The target is a bacterial SGNH hydrolase-type esterase domain-containing protein.

Target sequence: MVNAGSSGDTTAGGLRRLPAILRAHQEIDIFIVELGINDVFRGVDLEQIRENLQAIIDQTRARHPNVAVIVAGMQLPGYSSEDYVSAFGSMFASLAKKNRATSIPFFLEGVAGDPSLNQWDRVHPNAAGQRVLAENVWRVLEPILRKRFAAPNSPRPG

Starting minibinder: MKIRLDSKNGVTVRFYVEDGFLVTRIYLKGEEKPIAQILISSEPIEDNIEDSPVAQAMILALKKGFSEGGNEDDIEVYELPEDEEDDQ

Computed backbone of the complex, before any changes:
Amino acid sequence: MVNAGSSGDTTAGGLRRLPAILRAHQEIDIFIVELGINDVFRGVDLEQIRENLQAIIDQTRARHPNVAVIVAGMQLPGYSSEDYVSAFGSMFASLAKKNRATSIPFFLEGVAGDPSLNQWDRVHPNAAGQRVLAENVWRVLEPILRKRFAAPNSPRPG
Amino acid sequence: MKIRLDSKNGVTVRFYVEDGFLVTRIYLKGEEKPIAQILISSEPIEDNIEDSPVAQAMILALKKGFSEGGNEDDIEVYELPEDEEDDQ
């Protein structure tokens, strides 16, 4: 049995392993959670996914009150029921807003479907696509890290 | 306009995996205490959390963000064994 990421592959798994990691570190400045899609594949309903993610946020903040929580958005692959796909995709931003946390939009936004930003398989980003993804992440991380460095008050890209 | 976070002495970013989380520590070069500690809980690809899309994008973002001005060579990225980390 090798699923070394088994603690992080569902929201329930992540929640189960969370107390040990929170105790192991005296101060966590940023916590990024990207969980939920394997829950769907295992038949966990959206309300349970949301409840597990909420619990992860609550426990993290209880142990590390100054942590900045980032909820990374995910989208279901393909197609299908517009209502369900929309509810799943919007759950992450809604959760972040409810908890006054930051959200990262769907990680591949601005990259998916663009042949100039993907490899020949149209699924994996090429170097230019990876730069766009990194910029999406940095846009969220930079203001948080800048507070740690006492950086200029208006870090606005032009 | 891009905002810089580097110091004139550089930055060290260290990654390791603990209990299924990617743990990232950012140090000013020469300092013993991290200035920031980041945890990522993500769905792994195979057995490695650092292969997750978010983890990989964060690694690249930190390299670029701290290397603004062409100083990417000042960023050291390590995967640390847990016992070495305990000496900190």

All structures here are modeled, so read every effect on binding as a prediction, not a measurement.

The first mutant, p.Glu43Val, is expected to bind about as well as the starting design, which remains the baseline. The binder's loop residue Glu43 only grazes the target around Asp9 and Glu34, and valine makes no lasting contact, so there is probably little to lose.

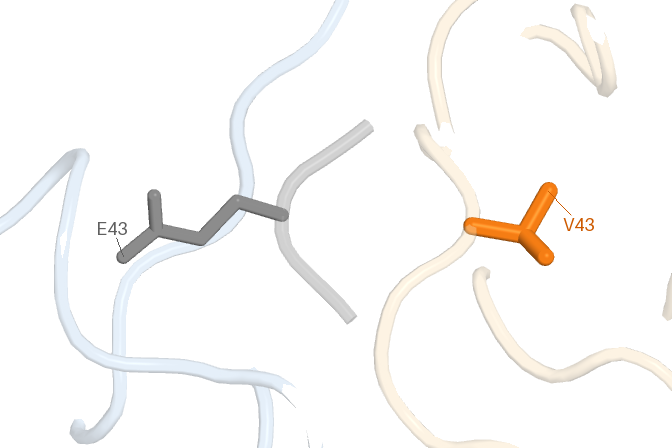
Binder p.Glu43Val, old side chain gray and new orange, with no target residue (otherwise blue) near enough to draw. Only one of the repeated predictions is pictured each time, with dashes for its possible hydrogen bonds; the text goes by what most predictions agree on, which may be fewer bonds.

With p.Asp47Ile, predicted binding is again unchanged, and the baseline stays. Neither aspartate nor isoleucine holds a contact from this binder loop, so the added hydrophobic surface apparently has nothing to rest against.

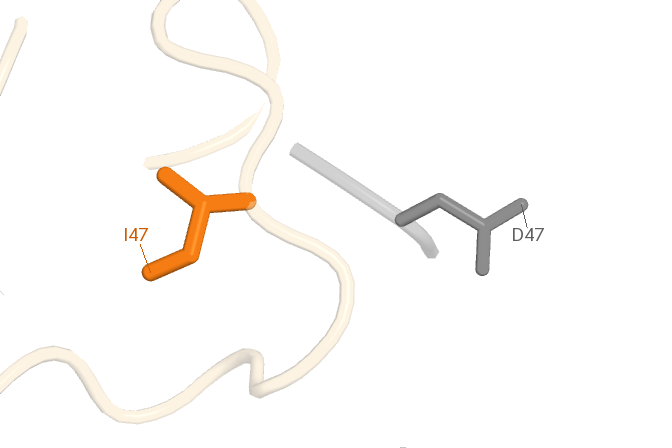
Binder p.Asp47Ile, with no target residue close enough to show.

Combining p.Arg4Gln, p.Val23Ala, p.Ala36Val and p.Ala61Ile is expected to give a weaker binder, and the set is dropped. Shortening binder residue 23 nearly removes its packing on target His25, and Gln4 loses a faint contact with target Arg146. The binder's Val36 and Ile61 add bulk but keep the same partners. Lost packing or crowding could be responsible, but no single mutation can be blamed.

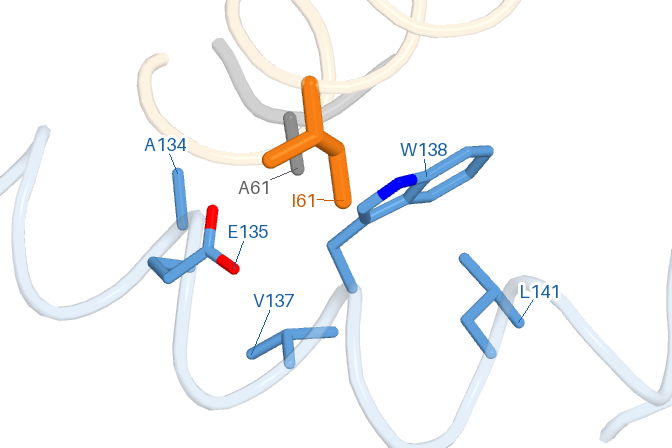
Binder p.Ala61Ile beside target Ala134, Val137 and Trp138.

A weaker binder is also expected from p.Arg4Lys, p.Phe21Met, p.Ile40Lys and p.Pro53Glu together, so the baseline holds. The pose shifts. Binder residue 21 leaves target Arg17, Leu18, Ile21 and Phe31 for Asp9 and Leu35, while residue 40 moves from target Ile32 to Glu34. Binder Glu53 reaches target Pro125, and Lys4 has no stable partner. Disturbed hydrophobic packing is a plausible cause, though the mutations are not separated.

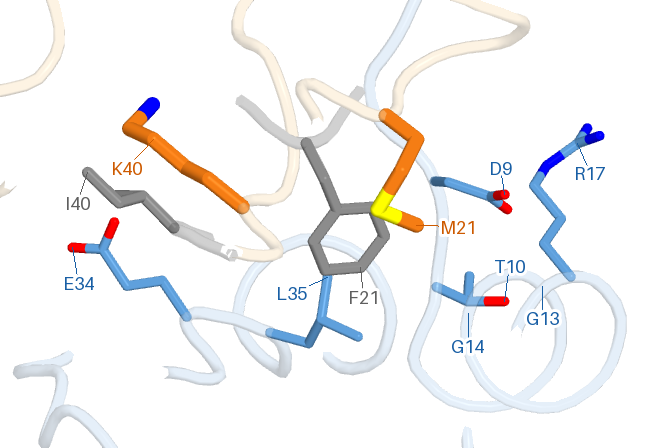
Binder p.Phe21Met and p.Ile40Lys near target Asp9, Arg17, Glu34 and Leu35.

The mutant p.Val54Lys is expected to be a weaker binder and is discarded. Valine, on the binder's helix, only brushes target Glu34 and Phe107. Lysine forms a salt bridge with Glu34 and packs against target Ala4 and Phe107, while binder Ser42 loses its hydrogen bond to Glu34. Partly burying a charge may cost more than the salt bridge returns.

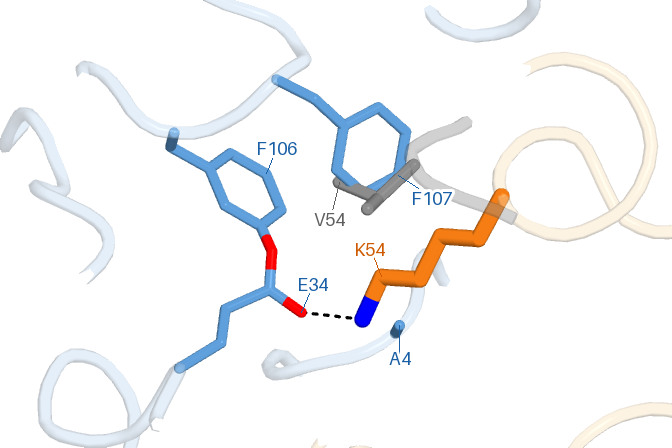
Binder p.Val54Lys with target Ala4, Glu34 and Phe107.

For p.Leu5Thr, no real change in binding is expected, and the baseline stands. Leucine on the binder's first strand rests against target Phe149, which the smaller, polar threonine no longer engages. That contact appears dispensable.

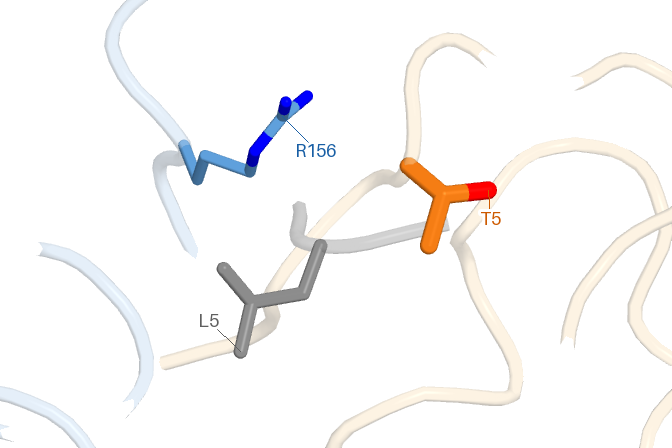
Binder p.Leu5Thr near target Arg156.

The charge reversal p.Glu18Lys also leaves predicted binding about level and is not kept. On the binder's second strand, lysine loses glutamate's hydrogen bond to target His25 but still packs on target Ile21, presumably through the hydrocarbon stem that both side chains have.

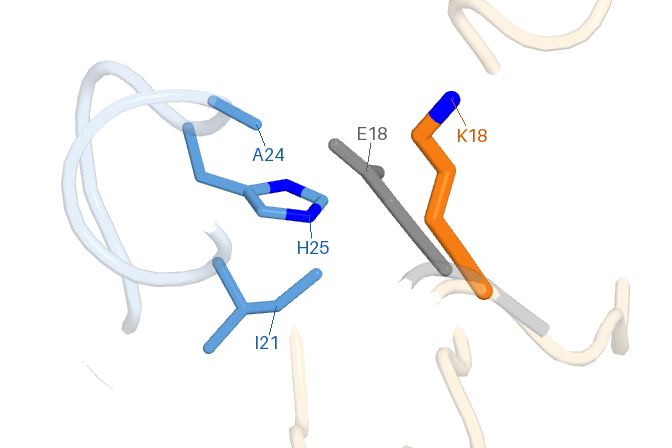
Binder p.Glu18Lys with target Ile21, Ala24 and His25.

Next, p.Tyr27Arg is expected to be a stronger binder, and it becomes the baseline. Neither side chain on the binder's third strand keeps a contact with the target, and elsewhere binder Gln37 stops packing against target His25. The contacts do not explain the gain.

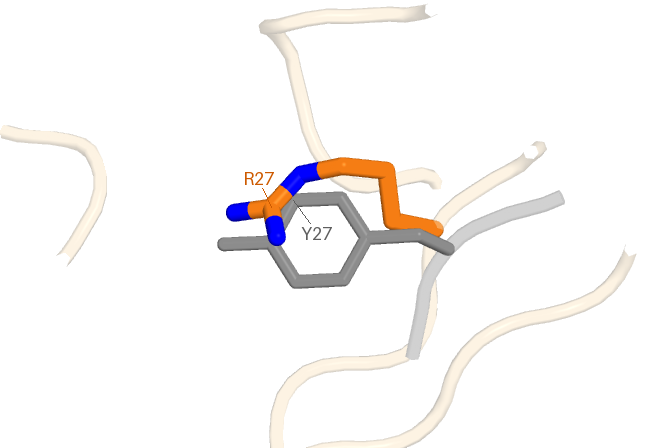
Binder p.Tyr27Arg, with no target residue within drawing range.

Together, p.Leu39Val, p.Ile45Val, p.Pro53Ala and p.Met58Phe are expected to match the new baseline, and none is retained. On the binder's fourth strand, Val39 loses target Ile21 but keeps the backbone hydrogen bonds to target Ile30 and Ile32. On the binder's helix, Phe58 adds target Ile32 to its contact with Leu141. Binder positions 45 and 53 contribute little contact either way. Losses and gains may cancel, or each may be small.

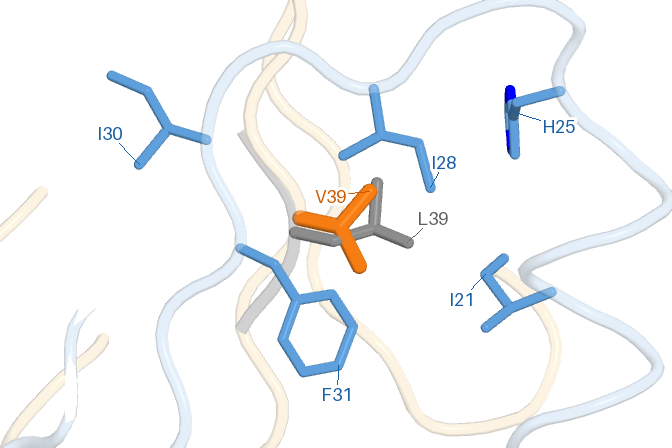
Binder p.Leu39Val with target Ile21, Ile28, Ile30 and Phe31.

The mutant p.Glu43Asp is expected to be neither stronger nor weaker, so the baseline is unchanged. Where glutamate only skims the surface, aspartate hydrogen-bonds to target Asn38 and the backbone of Gly8 and Asp9, and its own backbone pairs with target Glu34. These bonds may simply replace bonds to water. As valine is also neutral, this binder position seems tolerant.

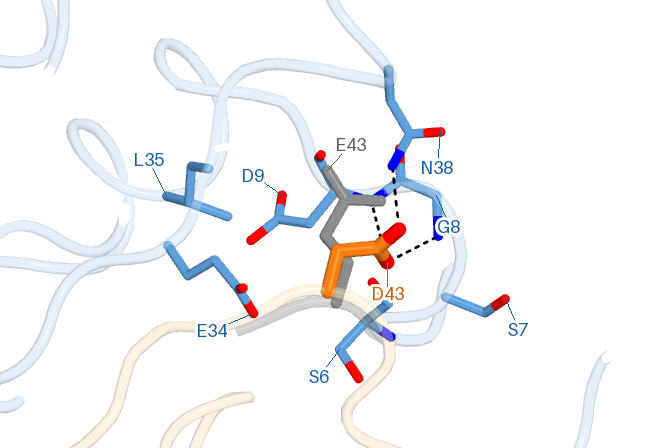
Binder p.Glu43Asp among target Gly8, Asp9, Glu34 and Asn38.

With p.Phe21Leu, expected binding holds steady, and the baseline keeps phenylalanine. The ring on the binder's third strand covers target Arg17, Leu18, Ile21 and Phe31, whereas leucine reaches only Ile21. The wider coverage appears to add little.

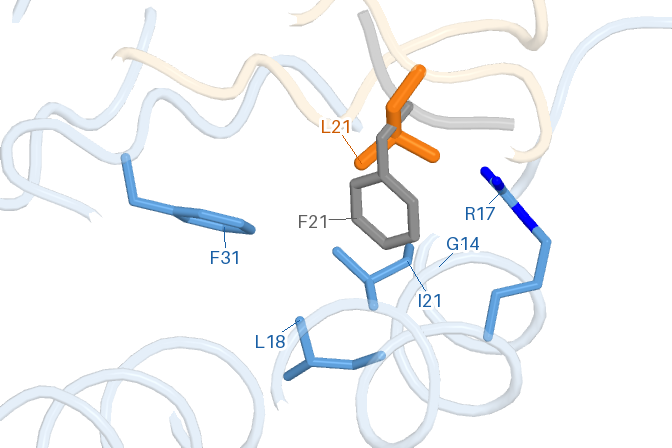
Binder p.Phe21Leu facing target Arg17, Leu18, Ile21 and Phe31.

A stronger binder is expected from p.Ala36Asn, which is carried forward as the baseline. Alanine on the binder's fourth strand lies only loosely against target Asp29 and Leu145. Asparagine hydrogen-bonds to target His25 and the backbone of Glu27, and pairs its own backbone with target Asp29 and Ile30. Binder Gln37 previously filled this role, and the pose shifts, suggesting that the strand slides by one residue. An amide that can satisfy this polar end of the target strand may favor the new alignment.

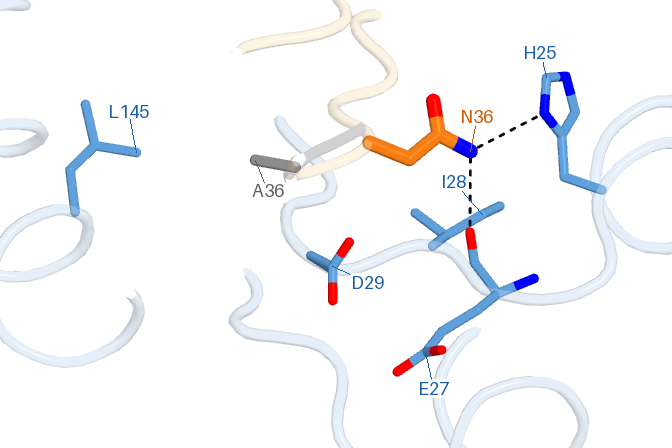
Binder p.Ala36Asn with target His25, Glu27 and Asp29.

The combination of p.Asp19Asn, p.Leu39Phe, p.Gln56Leu and p.Leu62Tyr is expected to be a stronger binder, and all four enter the baseline. Binder residue 19 keeps its backbone hydrogen bond to target Arg17, while Phe39 adds target Phe107 to its contact with Ile32. On the binder's helix, Leu56 settles against target Gln130, which glutamine only grazes, and Tyr62 extends from target Trp138 to Leu141 and Leu145. Binder Asn36 loses its bond to target His25. Broader hydrophobic packing plausibly explains the gain, but the credit belongs to the group.

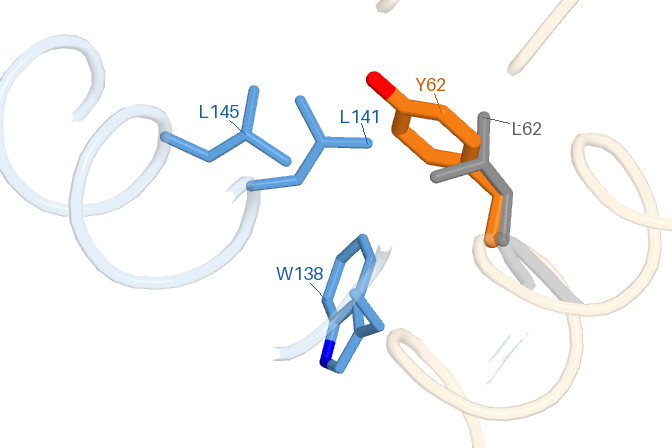
Binder p.Leu62Tyr against target Trp138, Leu141 and Leu145.

Introducing p.Leu60Arg is expected to make little difference, and the baseline retains leucine. That binder helix residue packs against target Gln130 and Arg131. Arginine instead lies along target Arg131 and Ala134, bringing like charges close. Its packing may offset the repulsion, or water may screen the charges.

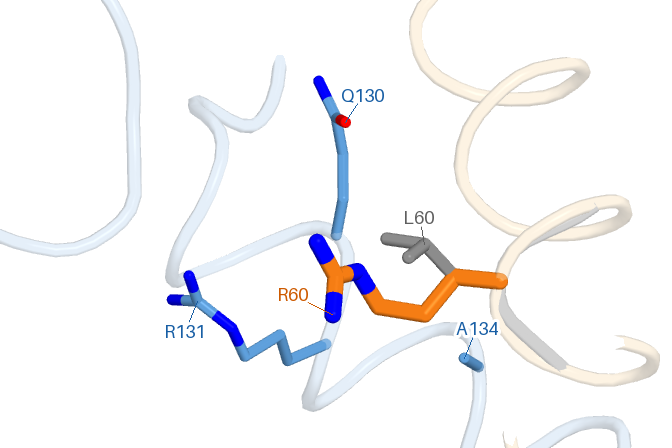
Binder p.Leu60Arg with target Gln130, Arg131 and Ala134.

The mutant p.Phe21Val is expected to bind much like the baseline and is not adopted. Valine gives up target Arg17 and Phe31 but keeps target Ile21. As with leucine, a smaller hydrophobic side chain seems sufficient at this binder position.

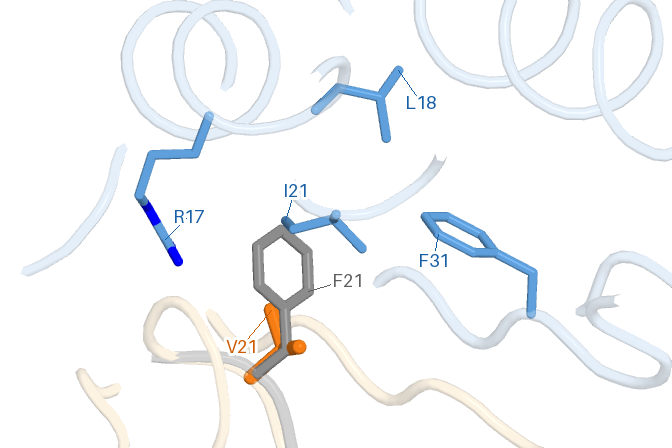
Binder p.Phe21Val near target Arg17, Leu18, Ile21 and Phe31.

The best design carries p.Asp19Asn, p.Tyr27Arg, p.Ala36Asn, p.Leu39Phe, p.Gln56Leu and p.Leu62Tyr. It is expected to be a far stronger binder than the starting design, and its interface is predicted with confidence.

Final sequence: MKIRLDSKNGVTVRFYVENGFLVTRIRLKGEEKPINQIFISSEPIEDNIEDSPVALAMILAYKKGFSEGGNEDDIEVYELPEDEEDDQ

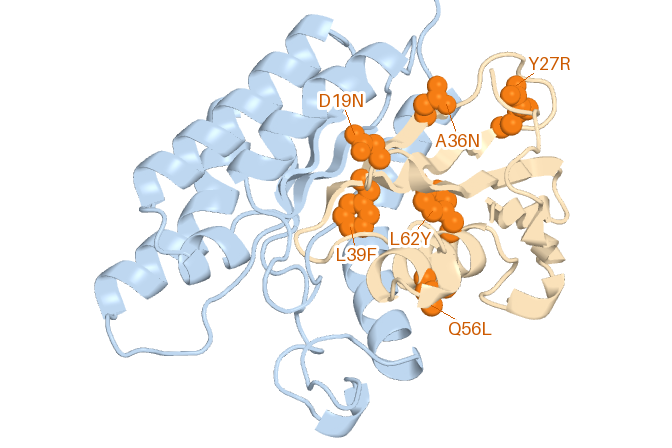
The final complex, with the target pale blue, the binder pale orange and the mutated side chains as orange spheres.

The predictions favor a binder that pairs a strand with target Asp29 through Glu34, using backbone hydrogen bonds from binder positions 36, 38, 40 and 42. Asparagine suits position 36, where it bonds to the backbone of target Glu27. Hydrophobic side chains follow, with binder Ile38 and Ile40 against target Phe31 and binder Phe39 against target Ile32 and Phe107.

The binder's helix supplies a second surface. Its small Ala57 and Ala61 sit against target Leu133 and Ala134, respectively, Leu56 meets target Gln130, and the aromatic Tyr62 and Phe66 cover target Trp138, Leu141, Leu145 and Phe149. Binder Phe39, Leu56 and Tyr62 are supported only as a group, together with Asn19, and Arg27 is favored without an evident contact.

Binder position 21 accepts phenylalanine, leucine or valine against target Ile21, and positions 5, 18, 43, 47 and 60 tolerate the changes tried. The predictions argue against lysine at binder position 54 and, less directly, against lysine at 40, extra bulk at 61 or trimming Val23. A new salt bridge or hydrogen bond does not by itself assure stronger predicted binding.